# Mutations in a nanobody against a Pseudomonas PAAR protein

Target, a zinc-binding Pro-Ala-Ala-Arg (PAAR) domain protein involved in type VI secretion: MTYVVREGDSTTTGGVVLSASGSHMWEDRRLARMGDPVWCELCAQVGFIAQGNPTFIDELVAVATHGQAVRCGCADGTHHLIASQDQLQADMEATIDIPKDMAEKARKRAKHMTRARRKSHEPLA

Starting binder, a 112-residue nanobody: EVQLVESGGGLVQAGGSLRLSCVASGITDDDMQMAWYRQPPGNERDWVATIVNDVELYADSVKGRFTVSRDNAKNTLYLQMNSLEPEDTATYYCWDQDNKIWGQGTLVTVSS

This is the structural model for those sequences.
Amino acid sequence: MTYVVREGDSTTTGGVVLSASGSHMWEDRRLARMGDPVWCELCAQVGFIAQGNPTFIDELVAVATHGQAVRCGCADGTHHLIASQDQLQADMEATIDIPKDMAEKARKRAKHMTRARRKSHEPLA
Amino acid sequence: EVQLVESGGGLVQAGGSLRLSCVASGITDDDMQMAWYRQPPGNERDWVATIVNDVELYADSVKGRFTVSRDNAKNTLYLQMNSLEPEDTATYYCWDQDNKIWGQGTLVTVSS
């Protein structure tokens, strides 16, 4: 599936996309991109979107799509994004990764980007 | 070296309130991830609340009743607990995720 992930979308560990850095919105939610901060409920850590779809590039950064990985404190393969919408899609299935040797730097940047910005931000049901 | 010291625990009736404090001896930043955990008697340590920058995250069991906050000038993490229930009885621990350091804990007992 190539459905675009947005700010506030859920994840497979009960987490949520905390802030999205995309330059565009879809149905009042900002598009999520590689490196964006994600809460992991299972390990209680702020992680980051570790993958993106290179067929949908937003200002030089790949947009995140359904099923792409989040890196947190859990074992690899545990944490994946769940898109909440089924209209906006990337052109095809494709994945690029943040290299594992950059993971600590990426995690620090994701925590730094984490901000409570909007009163109109809808909580996930 | 960072050390964490919790305080503010005690005995309180159901429906009551307490505020816990966790004083850190060291440099803290807004992007440092700090958390509260609790260990009910005879049970495992459970996550309660986390703060990173100005983002607050809560376990479902405490949403709307507990508030985590931080005063960086005092190097202090707080947990305001309202509408306390007997199920909230536990030892409460402060956790510094970045340094991987626990406090010693402060006991909260909620009587019916």

The target's site combined a strand surface (Trp39, Ala44, Gln45, Val46), neighbouring loop residues such as Leu18 and Leu124, and a basic helical stretch (Arg107, Lys111, Thr114, Arg115). Numbering is sequential along each chain and follows no antibody scheme.

All structures and binding changes here came from computation, and none was observed experimentally. Each candidate was built on, and compared with, the best design up to that point, called the incumbent.

## p.Gln33Asp

The binder's Gln33, in CDR1, hydrogen-bonded to the backbone of target Ala44 and Val46. Replacing it with aspartate gave a large predicted gain, and the candidate became the incumbent. Asp33 gave up those bonds to lie against target Lys111 and form a salt bridge, so charge pairing with the basic helix probably accounted for the benefit.

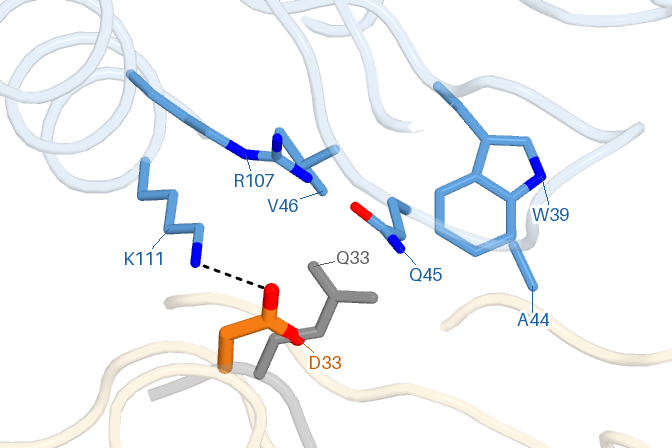
Binder p.Gln33Asp near target Ala44, Val46 and Lys111, with the old side chain gray, the new one orange and target residues blue. Dashes in these pictures mark polar contacts in a single prediction; only those that persist from model to model count as bonds in the text.

## p.Asp98Glu

In CDR3, the binder's Asp98 formed a salt bridge with target Lys111. Lengthening it to glutamate brought a large predicted loss. The candidate could not be placed reliably on the target. Since the charge was unchanged, the acid's reach may have mattered.

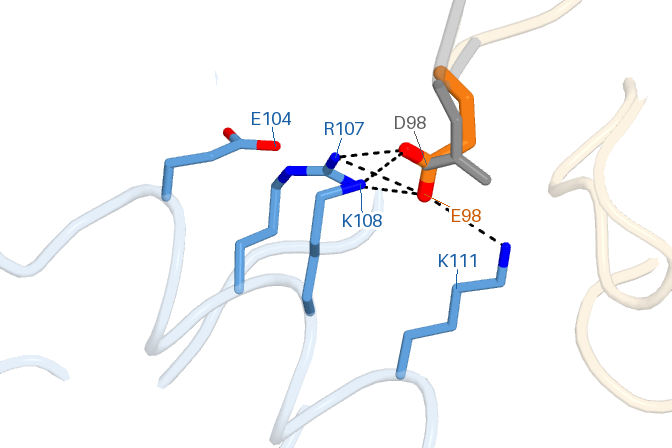
Binder p.Asp98Glu with target Glu104, Arg107, Lys108 and Lys111.

## p.Leu57Phe

The binder's Leu57, in CDR2, rested on target Trp39. Phenylalanine produced a predicted gain and was carried forward. Its ring kept the Trp39 contact and also reached target Leu18 and Val46, apparently covering more of this hydrophobic patch.

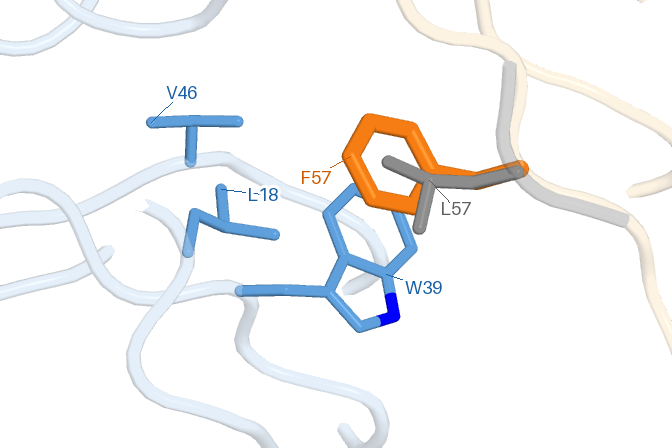
Binder p.Leu57Phe with target Leu18, Trp39 and Val46.

## p.Phe57Ala

This mutation cut the binder's Phe57, which spanned target Leu18, Trp39 and Val46, back to a methyl group. A large predicted loss followed. No dependable binding arrangement emerged, plausibly because alanine was too small to cover the patch.

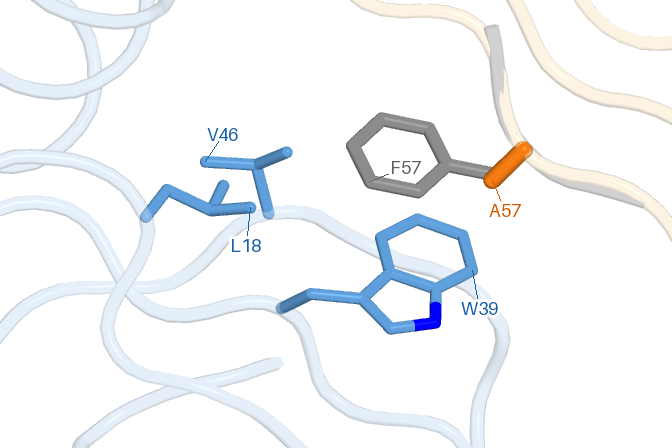
Binder p.Phe57Ala, overlaid on the incumbent's pose, with target Leu18, Trp39 and Val46.

## p.Asp33Ser + p.Asn53Ser + p.Phe57Leu + p.Gln97Glu

The binder's Asp33 paired with target Lys111, and Asn53 in CDR2 bonded to the target backbone at His112 and Thr114. Binder Phe57 covered the hydrophobic patch, while Gln97 in CDR3 leaned on target Gln45. Changing all four caused a large predicted loss, with no trustworthy complex. Both earlier beneficial residues were gone, but the individual contributions could not be separated.

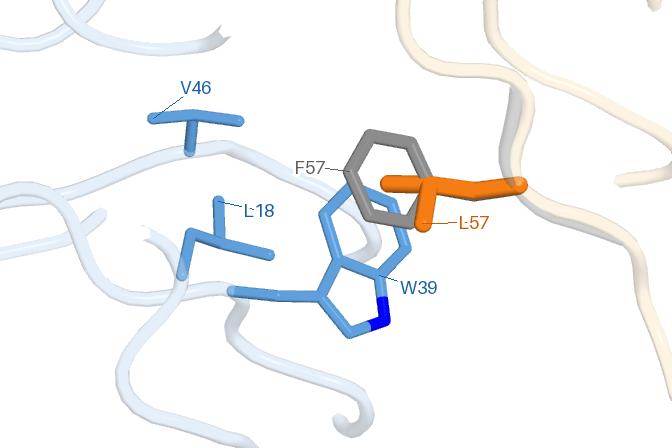
The p.Phe57Leu mutation of this candidate, overlaid on the incumbent's pose, with target Leu18, Trp39 and Val46.

## p.Asp33Tyr + p.Asn53Tyr + p.Val55Thr + p.Phe57Tyr

This set again altered the binder's salt-bridging Asp33, backbone-bonding Asn53 and patch-covering Phe57, along with Val55, which lay against target Thr114 and Arg115. The result was a large predicted loss, and the binder's placement was uncertain. Added bulk near the helix or the missing charge could have contributed, though no mutation was isolated.

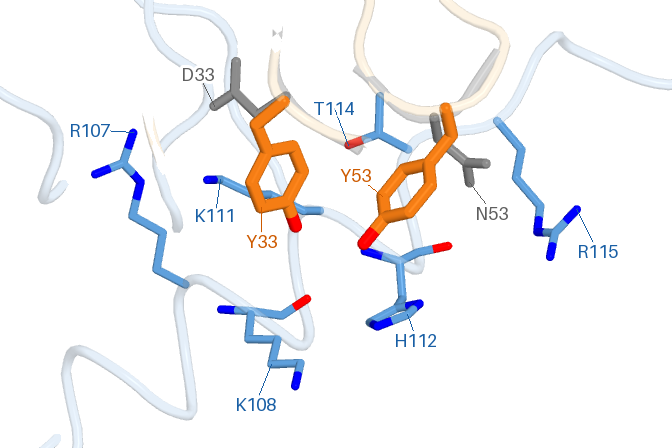
Binder p.Asn53Tyr + p.Asp33Tyr, overlaid on the incumbent's pose, near target Lys111, His112, Thr114 and Arg115.

## p.Val52Glu

The binder's Val52, in CDR2, sat between strand and helix, touching target Val46, Lys111 and Thr114. Glutamate there led to a large predicted loss. No reliable complex was obtained. Despite the nearby lysine, burying a charge against target Val46 was probably costly.

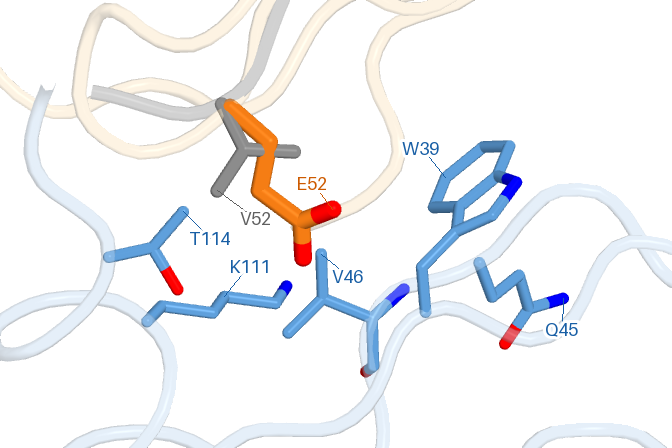
Binder p.Val52Glu, overlaid on the incumbent's pose, near target Val46, Lys111 and Thr114.

## p.Val55Asp

Aspartate replaced the binder's Val55, which contacted target Thr114 and Arg115. The predicted loss was large. Asp55 only grazed target Leu18 and Thr114, and binder Asn53 traded its backbone bonds at target His112 and Thr114 for one at Lys111. A new salt bridge from binder Asp31 to target Arg115 did not compensate, suggesting that position 55 needed nonpolar contact.

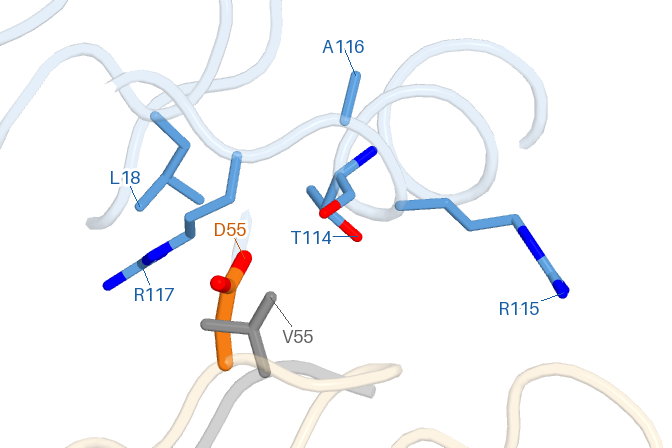
Binder p.Val55Asp near target Leu18, Thr114 and Arg115.

## p.Val52Ile

Isoleucine added one carbon to the binder's Val52, which touched target Val46, Lys111 and Thr114. This came out as a large predicted loss. Ile52 retained only the Val46 contact, and binder Asn53 lost its bond to the target's His112 backbone. The longer beta-branched side chain may have fitted poorly against the helix.

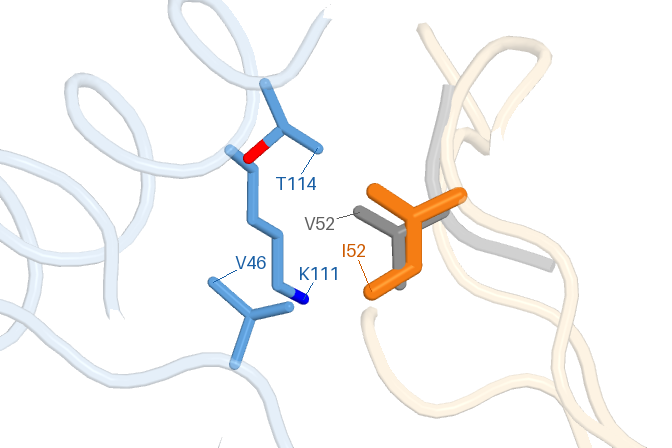
Binder p.Val52Ile with target Val46, Lys111 and Thr114.

## p.Gln97Asn

The binder's Gln97 leaned on target Gln45. Shortening it to asparagine yielded a predicted gain and a new incumbent. Asn97 itself made only slight contact with Gln45, but binder Asp31 now lay against target Lys111 and paired with Arg115. Binder Asn53 shifted a backbone bond from target His112 to Lys111. The benefit may have been indirect, with the shorter amide letting the binder settle differently.

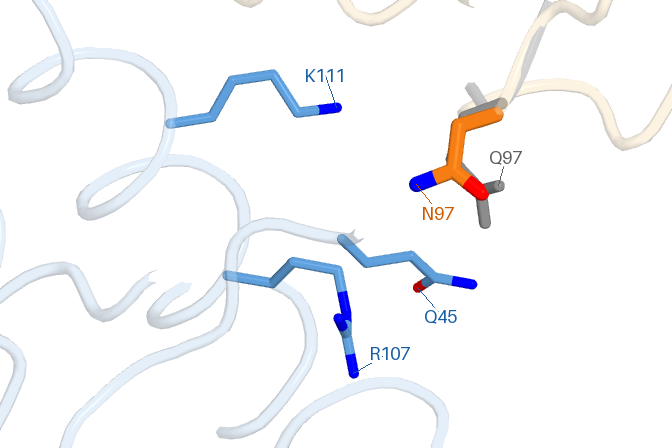
Binder p.Gln97Asn with target Gln45, Arg107 and Lys111.

## p.Met32Asp

The binder's Met32, in CDR1, had no consistent contact with the target. Aspartate in its place gave a predicted loss. Asp32 merely brushed target Lys111, while binder Asp31 lost its packing on target Lys111 and His112 and its salt bridge to Arg115. New hydrogen bonds, from binder Asp31 to target Lys111 and binder Asn97 to target Gln45, apparently did not offset this disturbance.

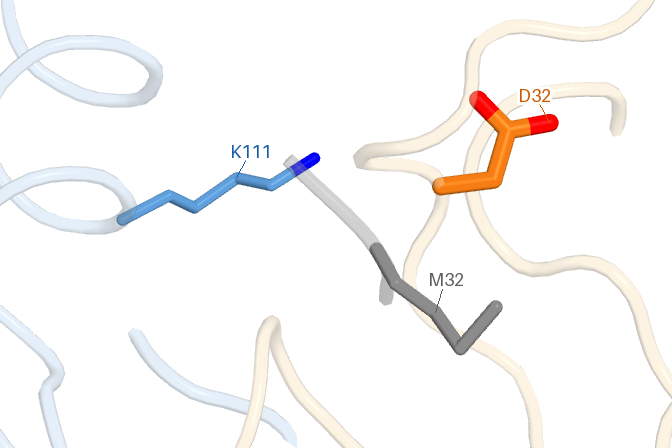
Binder p.Met32Asp with target Lys111.

## p.Phe57His

Histidine offered a smaller, more polar ring in place of the binder's Phe57, which covered target Leu18, Trp39 and Val46. The outcome was a predicted loss. His57 touched only Trp39, suggesting that aromatic character alone was insufficient.

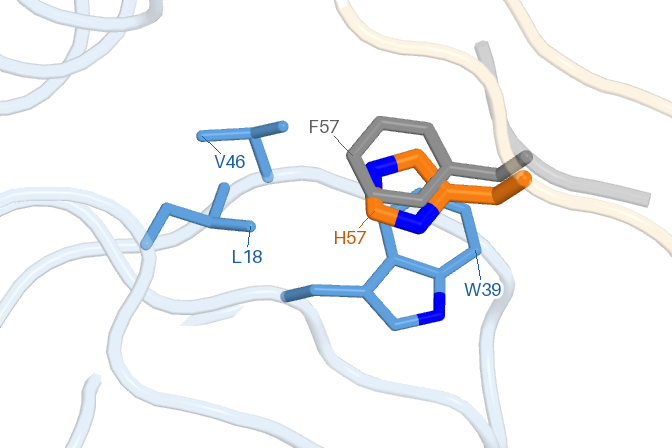
Binder p.Phe57His with target Leu18, Trp39 and Val46.

## p.Phe57Ile

Isoleucine put a branched aliphatic chain where the binder's Phe57 met the same patch. It registered a predicted loss. Like leucine and histidine, it reached only target Trp39, so the patch seemed to favor a broad nonpolar ring.

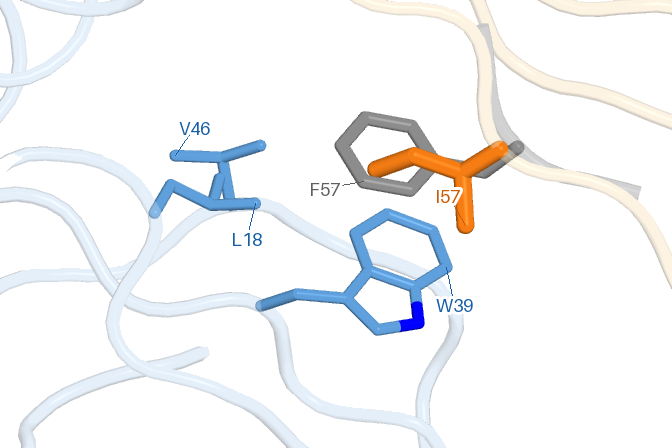
Binder p.Phe57Ile with target Leu18, Trp39 and Val46.

## p.Thr50Val

The binder's Thr50, in CDR2, lay against target Trp39. Swapping its hydroxyl for a methyl resulted in a predicted loss. Val50 still touched Trp39, and binder Asp31 lost contact with target His112. These contacts did not clearly explain the result, although the hydroxyl may have mattered.

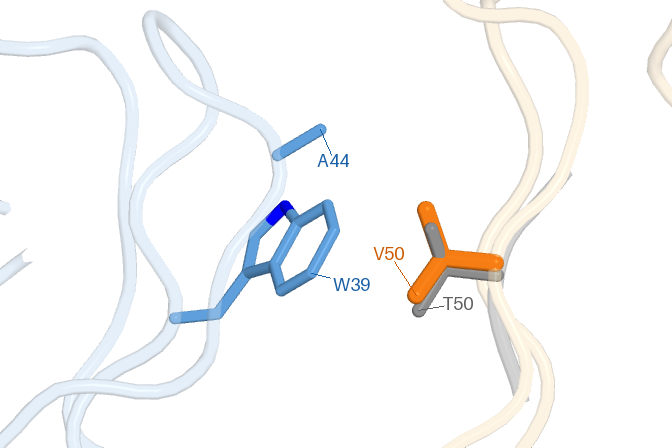
Binder p.Thr50Val with target Trp39 and Ala44.

## p.Asp33Tyr + p.Val52Thr + p.Asn53Thr + p.Val55Tyr

In this incumbent, binder Asp33 lay against target Lys111, and binder Val52 against target Val46 and Thr114. Binder Asn53 bonded to the target backbone at Lys111 and Thr114, and both it and binder Val55 touched target Arg115. Together the mutations produced a large predicted loss, without a credible binding arrangement. Much of the surface facing the helix changed at once, so the cause remained unresolved.

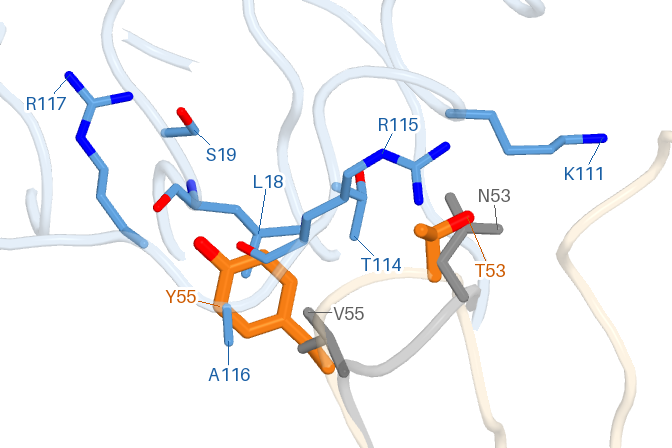
Binder p.Val55Tyr + p.Asn53Thr, overlaid on the incumbent's pose, near target Lys111, Thr114 and Arg115.

## p.Met32Asp + p.Asp33Gln + p.Val52Leu + p.Asp54Pro

The binder's Met32 lacked a steady contact, Asp33 touched target Lys111, and Val52 touched target Val46 and Thr114. Binder Asp54, in CDR2, lay against target Arg115 and Ala116 and bonded to the latter's backbone. The combination delivered a predicted gain and became the incumbent.

Binder Leu52 reached target Val46, Lys111, Thr114 and Arg115, perhaps fitting better than isoleucine because it branches farther from the backbone. The restored binder Gln33 lay against target Gln45 and Val46, bonding to the Val46 backbone. Binder Pro54 rested on target Arg115, and Asp32 only skimmed target Lys111. Binder Asp31 left target His112 and formed a salt bridge with Lys111, possibly making an acid at position 33 dispensable. No single mutation could be credited, and p.Met32Asp alone had been a predicted loss.

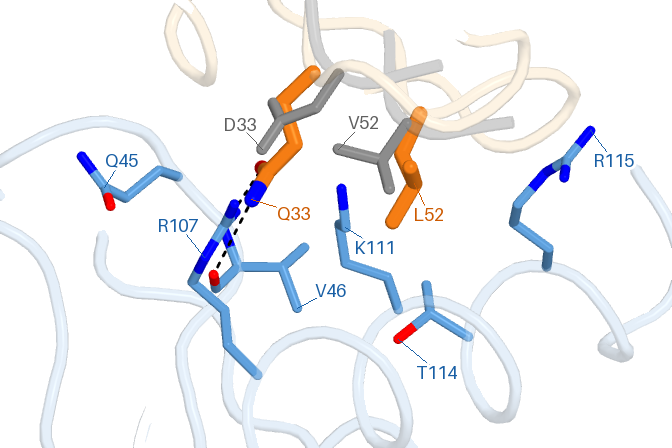
Binder p.Val52Leu + p.Asp33Gln near target Gln45, Val46, Lys111, Thr114 and Arg115.

## p.Asn97Arg

The binder's Asn97 now touched and hydrogen-bonded to target Gln45. Arginine incurred a large predicted loss. It kept that bond but brought its positive charge close to target Arg107, making repulsion a likely cause. Binder Gln33 also lost contact with target Gln45, as did binder Pro54 with target Arg115.

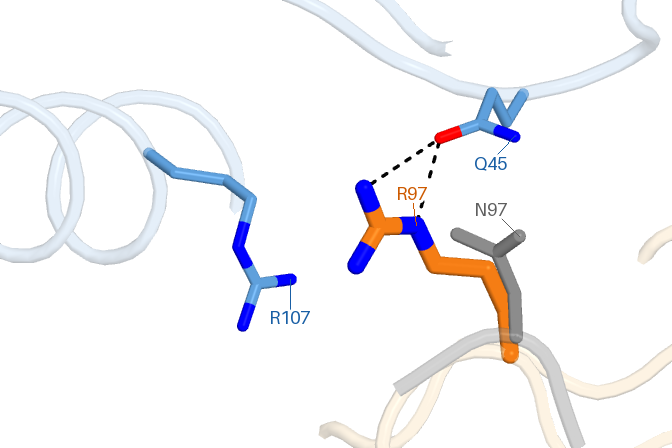
Binder p.Asn97Arg with target Gln45 and Arg107.

## The final design

The best design overall carried p.Met32Asp + p.Val52Leu + p.Asp54Pro + p.Leu57Phe + p.Gln97Asn, with position 33 back at glutamine. It showed a large predicted gain over the start, and its interface was modelled with confidence.

Final sequence: EVQLVESGGGLVQAGGSLRLSCVASGITDDDDQMAWYRQPPGNERDWVATILNPVEFYADSVKGRFTVSRDNAKNTLYLQMNSLEPEDTATYYCWDNDNKIWGQGTLVTVSS

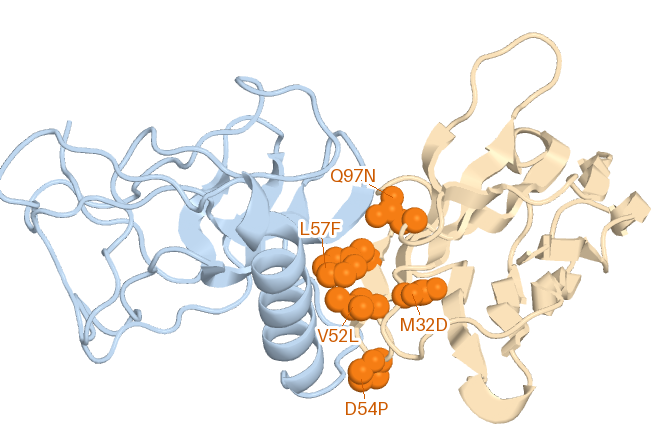
The whole final complex, with the target pale blue, the binder pale orange and side chains that differ from the start as orange spheres.

## What the predictions favored

On the target's hydrophobic patch, the predictions favored phenylalanine at binder position 57, which finally covered target Leu18, Trp39, Val46 and Leu124. Beside it, the binder's framework Trp47, never varied, lay on target Trp39 and Ala44. Binder Thr50 touched target Trp39 and bonded to the Ala44 backbone, a bond valine's side chain could not make.

Between strand and helix, binder position 52 suited a nonpolar side chain of the right shape: valine, or leucine within the last accepted combination. Binder Val55 supplied nonpolar contact with target Thr114, while binder Asn53 and Pro54 engaged target Arg115.

The basic helix favored well-placed short acids, with binder Asp31 pairing with target Lys111 and binder Asp98 with target Arg107 and Lys111. Near target Gln45, a short neutral amide did best at binder position 97. Binder position 33 could use aspartate toward the helix or glutamine toward the strand, depending on its neighbours.

The predictions argued against acids at binder positions 52 and 55, isoleucine at 52, a longer acid at 98, smaller side chains at 57, and positive charge near target Arg107.